Student: How does a binder handle a site that mixes an exposed strand edge, greasy side chains and acidic groups? The target is a PqqD family protein from Enterococcus, and the binder is a nanobody, numbered sequentially rather than by an antibody scheme.

Target: MRLNGELAYEKLGNDLYLSLNDEIYLLDNEVSIYIFELLKTNVALSHVKEKVLIRFADSGDYSNEEKEKYITEFISDLINNQILLQDQVNQ

Starting nanobody: QVQLQESGGGLVQPGGSLRLSCAASGTSVELNLMGWYRQAPGKERELVASISSTGVLRYAESVEGRFTISRDNVKNTLYLQMNSLKPEDTAMYYCRDETLGSWGQGTQVTVSS

Predicted complex (target, then binder):
Amino acid sequence: MRLNGELAYEKLGNDLYLSLNDEIYLLDNEVSIYIFELLKTNVALSHVKEKVLIRFADSGDYSNEEKEKYITEFISDLINNQILLQDQVNQ
Amino acid sequence: QVQLQESGGGLVQPGGSLRLSCAASGTSVELNLMGWYRQAPGKERELVASISSTGVLRYAESVEGRFTISRDNVKNTLYLQMNSLKPEDTAMYYCRDETLGSWGQGTQVTVSS
């Protein structure tokens, strides 16, 4: 998985602003911003899940299963908006 | 049945503010991708803002910095705070559940001197 080459991004205070296709996206929570930082390199979903679970191991009342679901849904949001690109696997 | 009921539209002068509400039933504003669209006379309906289940906020460039989408998961209600309104913001505003493809009936916003 890799970021779209047309994406512009800038962190302003505690918020991350993304610009793509005449639209502005805002990430305003620490977990989402951390995931985005990992995605600046070509990474697999399993690597992202591992790093997030370690980094936020003591956060709140959520199980690891609930955290992994959040990560998967967030990644899917980025793919659906073409912010994040997947390698094509089937022709 | 999904029902989306918009309110809060009206007539306002340029530079004014309005807050739109969308009360939802039969769906979850927390769990679904929710959005506001607008349609001016003679134009196609366009996305204004959306909020995902994971809290990703999306704005048309034309409204960024002036409009804020939010939700209240307890009241199951989606909001659009519109500040610094301009005549070009005049349109019918629609709430949409993007996940289910459902639309509200719309609320009119008119910005005129």

Tutor: It has to satisfy the strand's backbone and cover nonpolar surface without stranding charges. Here the binder's CDR2 residues L57 and Y59 pair backbone to backbone with target L26 and I24. Binder T54 and V56 rest against target F74, binder S52 and T54 hydrogen-bond to target D77, and binder R58 forms a salt bridge with target E23. All structures and binding effects here are computed estimates awaiting experimental confirmation. Each mutant is compared with the reference, the best design so far.

Student: Characterise the binding outcome of S53Y/L57I.

Tutor: Impaired binding is predicted. Binder S53 only grazes target E73, while L57 lies against target L26. The mutant has no reliable modelled placement, so contacts cannot show which swap is responsible.

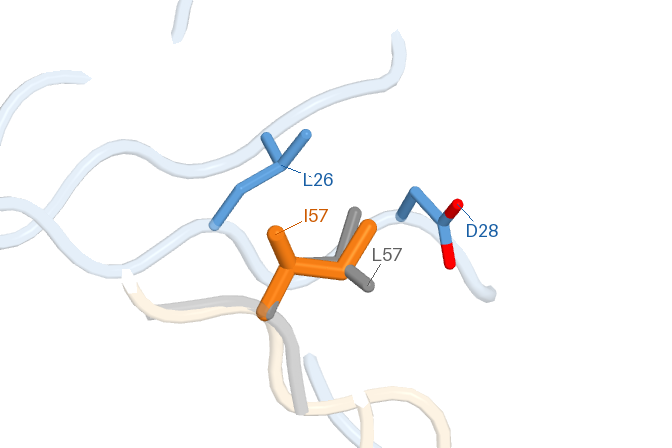
Binder swap L57I beside target L26 and D28, with the old side chain gray, the new one orange and target residues blue. Dashes in these pictures mark polar contacts in a single prediction; only those that persist from model to model count as bonds in the text.

Student: In which direction does G55F/R58Y push binding?

Tutor: Sharply downward, in the prediction. Binder G55 skims target L26 and D28, while R58 bridges to target E23 and hydrogen-bonds to Y25 and N81. Tyrosine cannot supply that charge, which may matter, but the swaps come together and the new contacts are uncertain.

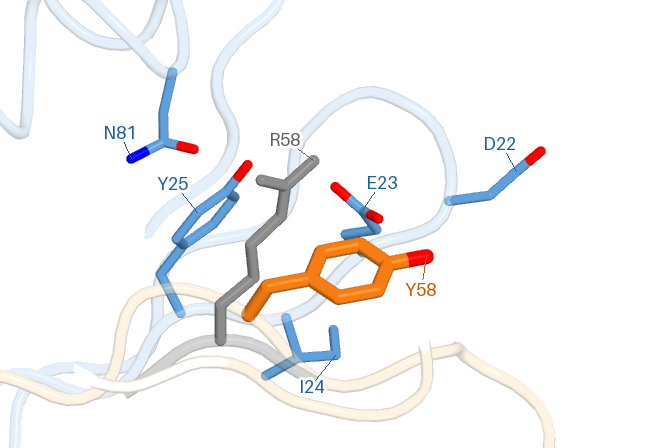
R58Y laid onto the reference pose, near target E23, Y25 and N81.

Student: True or false: R58L would outperform the reference.

Tutor: False, it is expected to underperform badly. No dependable complex emerges, but leucine can make neither arginine's salt bridge nor its side-chain hydrogen bonds. This lone swap suggests that nonpolar contact with target E23 and Y25 is not enough.

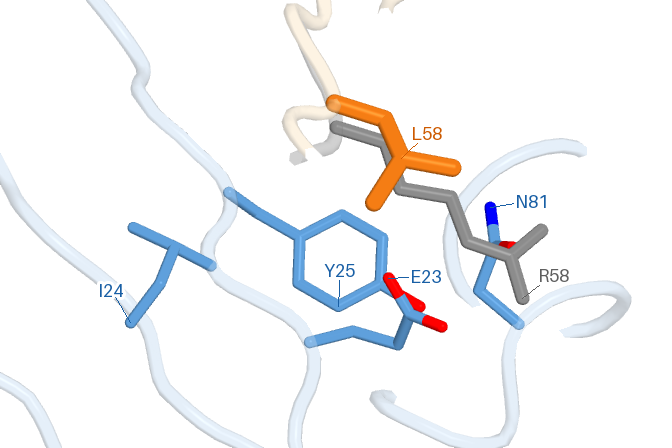
R58L with target E23, I24, Y25 and N81.

Student: Would S53R/Y59W hurt the binder's grip?

Tutor: Yes, it would greatly weaken predicted binding. Binder Y59 holds target I24 through its backbone, which tryptophan could do in principle. The larger ring might disturb that pairing, or arginine at 53 might interfere; the mutant's position is too uncertain to tell.

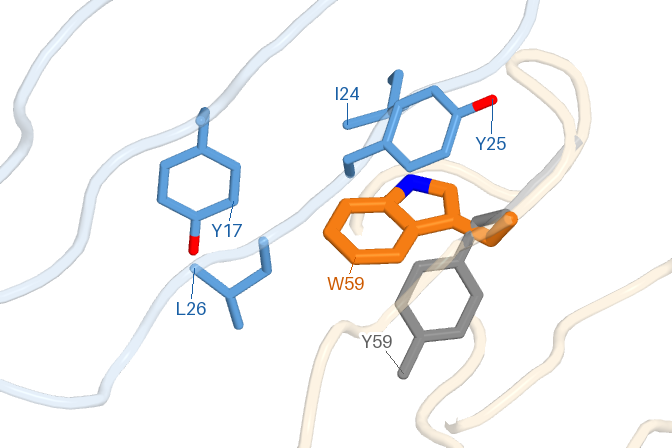
Y59W with target Y17, I24, Y25 and L26.

Student: How would you characterise binding for S53N/T54I?

Tutor: As severely impaired, by the computed estimate. Binder T54 nestles against Y70, E73 and F74 on a target helix and hydrogen-bonds to D77. Isoleucine keeps the branching but lacks the hydroxyl. That is a plausible cost, though S53N may contribute and the new arrangement is unresolved.

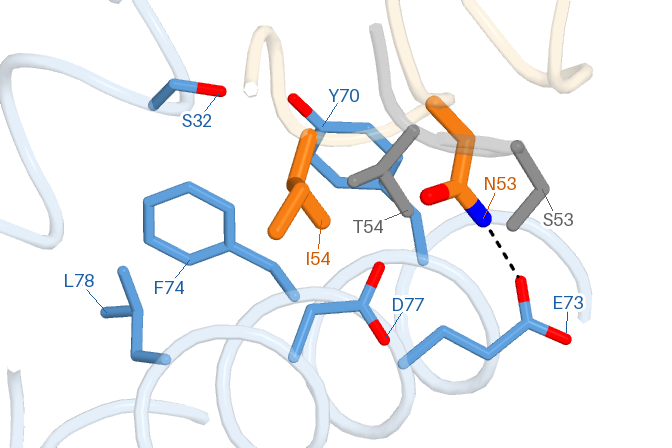
S53N/T54I with target Y70, E73, F74 and D77.

Student: Which way does G55A/Y59W move binding?

Tutor: Steeply downward, the prediction says, with no trustworthy placement. The swaps add bulk beside target L26 and D28 and at the residue paired with target I24. Both mutants containing Y59W fare poorly, which casts suspicion on tryptophan without isolating it.

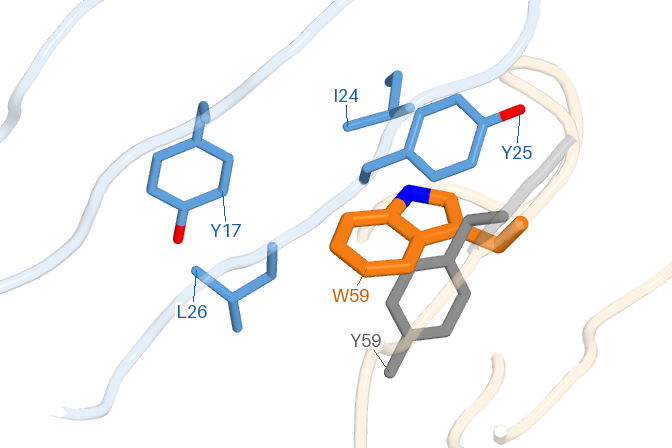
Y59W beside target Y17, I24, Y25 and L26.

Student: True or false: E98D would bind better than the reference.

Tutor: False, the two are predicted to roughly tie. Binder position 98 lies in CDR3, and neither glutamate nor the shorter aspartate makes lasting contact with the target. The starting design remains the reference.

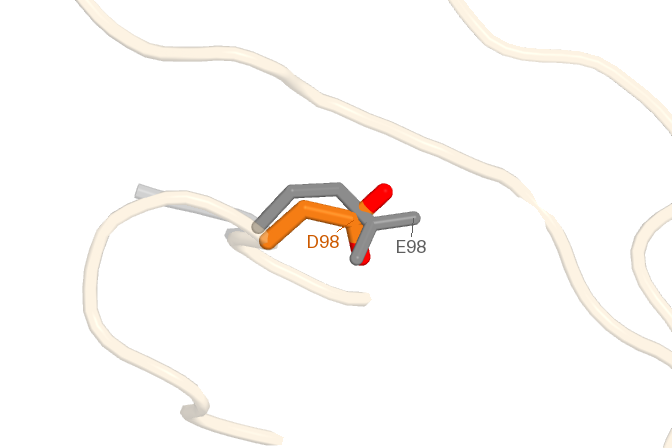
E98D, with no target residue close enough to draw.

Student: Would T54W loosen the binder's hold?

Tutor: Yes, modelled binding falls a long way, and no clear bound arrangement appears. Tryptophan might seem suited to target Y70 and F74, but it removes the hydroxyl that serves D77 and probably crowds the helix.

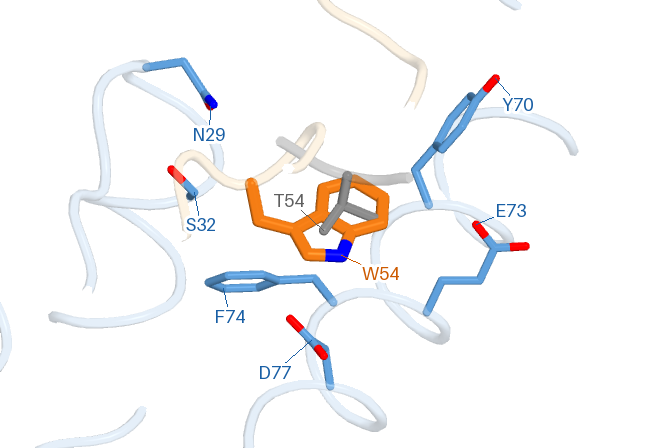
T54W with target Y70, E73, F74 and D77.

Student: Characterise the outcome of R58M.

Tutor: Impaired binding is expected, though less severely than with leucine. Methionine's flexible chain may better imitate arginine's stem against target Y25, yet it offers E23 no charge. That is inference, since its own contacts cannot be established.

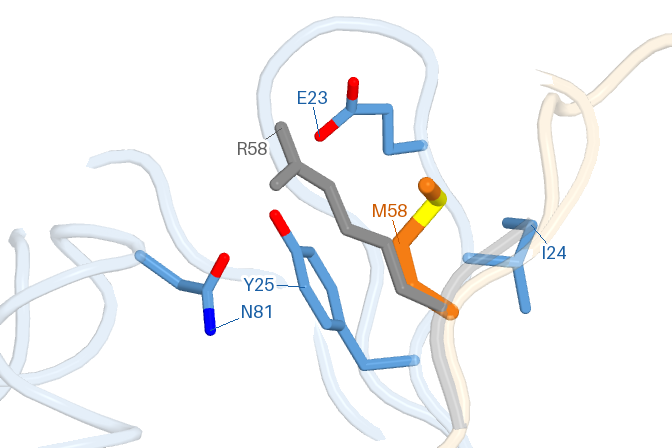
R58M with target E23, I24, Y25 and N81.

Student: In which direction does T54K/R58N push binding?

Tutor: Far downward, as computed. The binder gives up both the hydroxyl facing target D77 and the charge facing target E23. Lysine at 54 could in theory reach the helix's acids, but no credible complex supports that.

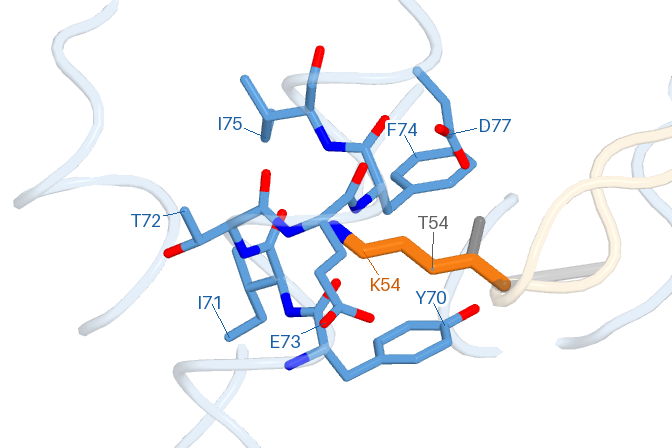
T54K laid onto the reference pose, near target Y70, E73, F74 and D77.

Student: True or false: T54P would beat the reference.

Tutor: False, its predicted binding is much poorer and its placement unclear. Proline has no hydroxyl for target D77, lacks a backbone NH and restricts the loop's shape, any of which could spoil the fit against the helix.

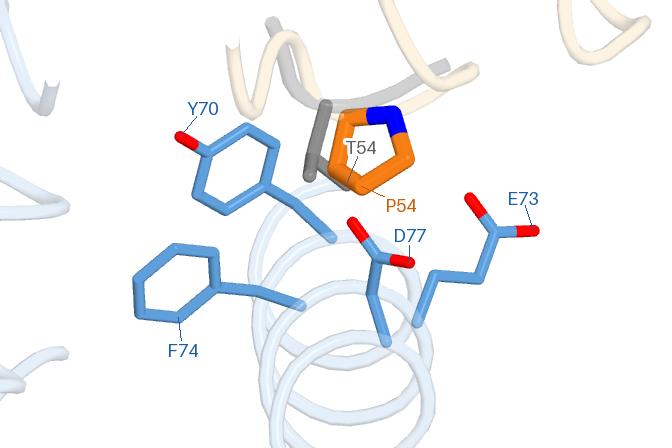
T54P with target Y70, E73, F74 and D77.

Student: Would L57Y hurt the binder's grip?

Tutor: No, it is predicted to improve it greatly. Binder Y57 keeps the backbone bond and packing with target L26 and also reaches D28, so the longer side chain probably covers more of this surface. The gain comes although binder R58 loses its hydrogen bond to target Y25, and binder E61 its packing against target D22. This mutant becomes the reference.

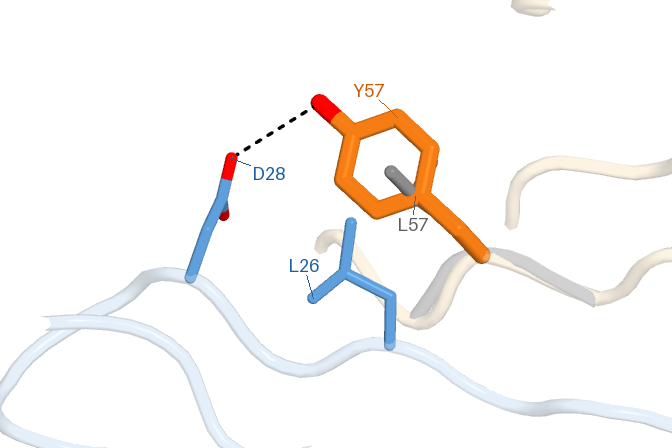
L57Y with target L26 and D28.

Student: Characterise binding when S53G/R58K is added.

Tutor: Improved, according to the prediction. Binder K58 preserves the salt bridge to target E23, the packing against E23 and Y25, and the hydrogen bond to N81. Binder G53 drops serine's faint touch on target E73, and binder E61 settles against target D22 again. Lysine apparently does arginine's job, but these contacts do not clearly explain the gain or credit either swap. Both carry forward into the reference.

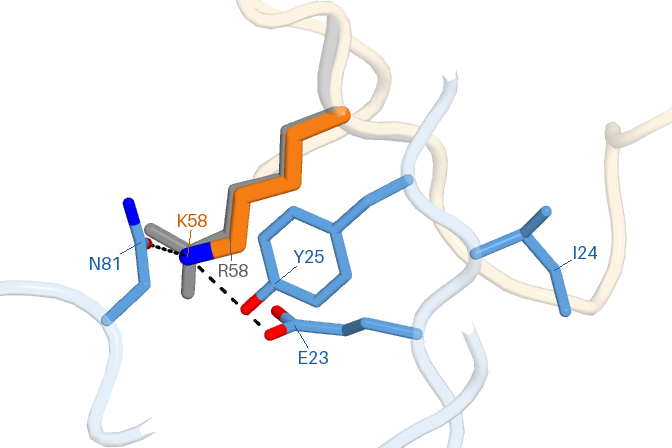
R58K with target E23, I24, Y25 and N81.

Student: Where does G55K/Y57M send binding?

Tutor: Upward, by the computed estimate. Where glycine only brushes the target, binder K55 forms a salt bridge with target D28. Binder M57 retains the backbone bond and packing with target L26 and also leans on D28, a contact Y57 no longer makes in the reference. The added charge pair is an appealing explanation, though neither swap is tested alone. This mutant is now the reference.

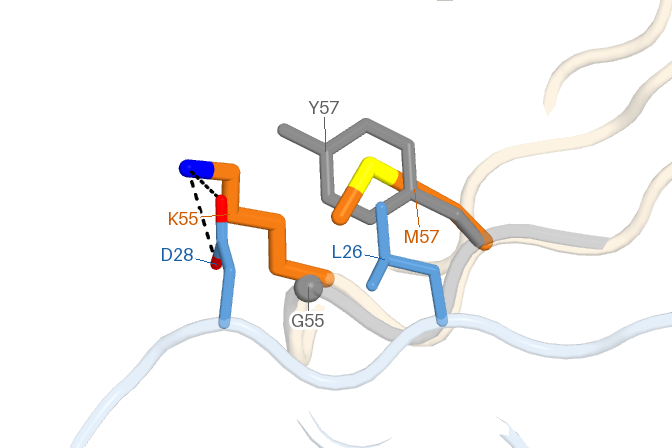
G55K/Y57M with target L26 and D28.

Student: True or false: S52Y/M57Y would outperform the reference.

Tutor: False, it is expected to bind far less well, and it cannot be placed reliably. Binder S52 hydrogen-bonds to target D77, while M57 covers target L26 and D28. Since tyrosine at 57 does well earlier, the bulky ring at 52 is the likelier cause, although Y57 might behave differently beside K55.

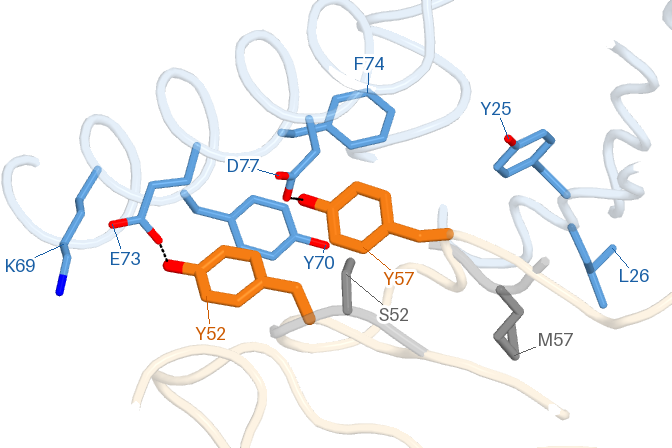
S52Y/M57Y with target L26, Y70, E73, F74 and D77.

Student: Would Y59H weaken the binder's hold?

Tutor: Yes, predicted binding weakens. Binder H59 keeps tyrosine's backbone bond to target I24, so the contacts do not explain the loss. Perhaps tyrosine better supports the binder's own structure.

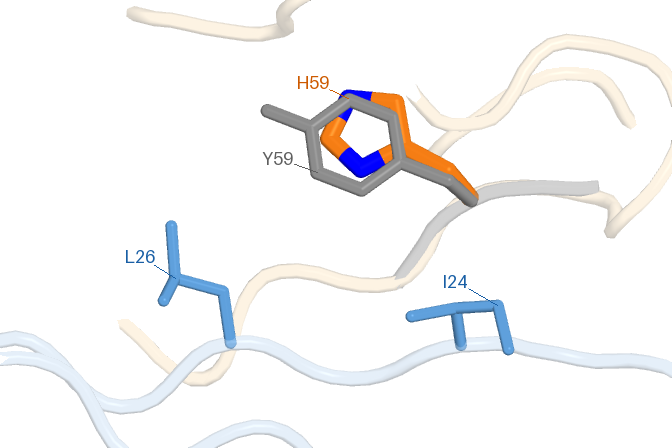
Y59H with target I24 and L26.

Student: Which design comes out best overall?

Tutor: The one carrying S53G/G55K/L57M/R58K relative to the start. Its predicted binding is far better than the starting design's, and its interface is modelled with confidence.

Final nanobody: QVQLQESGGGLVQPGGSLRLSCAASGTSVELNLMGWYRQAPGKERELVASISGTKVMKYAESVEGRFTISRDNVKNTLYLQMNSLKPEDTAMYYCRDETLGSWGQGTQVTVSS

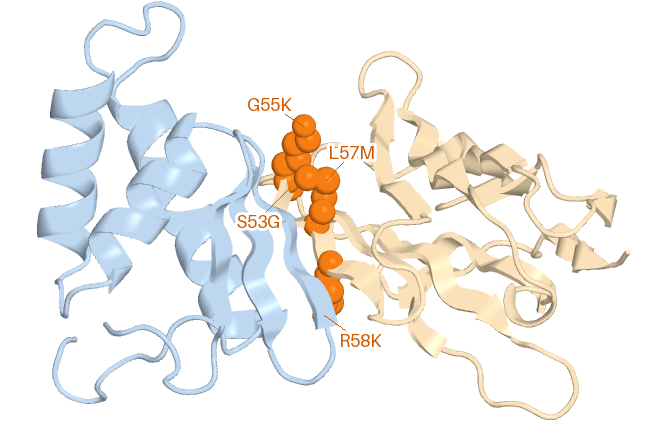
The whole final complex, with the target pale blue, the binder pale orange and side chains that differ from the start as orange spheres.

Student: So what does this target want from a binder?

Tutor: The predictions favor a CDR2 whose backbone at 57 and 59 pairs with target L26 and I24. Binder position 57 suits tyrosine or methionine, which can span target L26 and D28, while 59 does best as tyrosine. Binder V56 against target L27 and F74, and framework E64 against target I24, persist but are never varied.

Toward the helix, the predictions favor small hydroxyl side chains, binder S52 and T54, for target D77. They also favor lysine or arginine at 58 near target E23, Y25 and N81, although the final model shows K58 packing and hydrogen-bonding without its salt bridge. Lysine at 55, facing target D28, fits the same preference for positive charge.

They argue against neutral replacements at 58, bulk or proline at 54, histidine at 59, and probably tryptophan at 59 or a large ring at 52.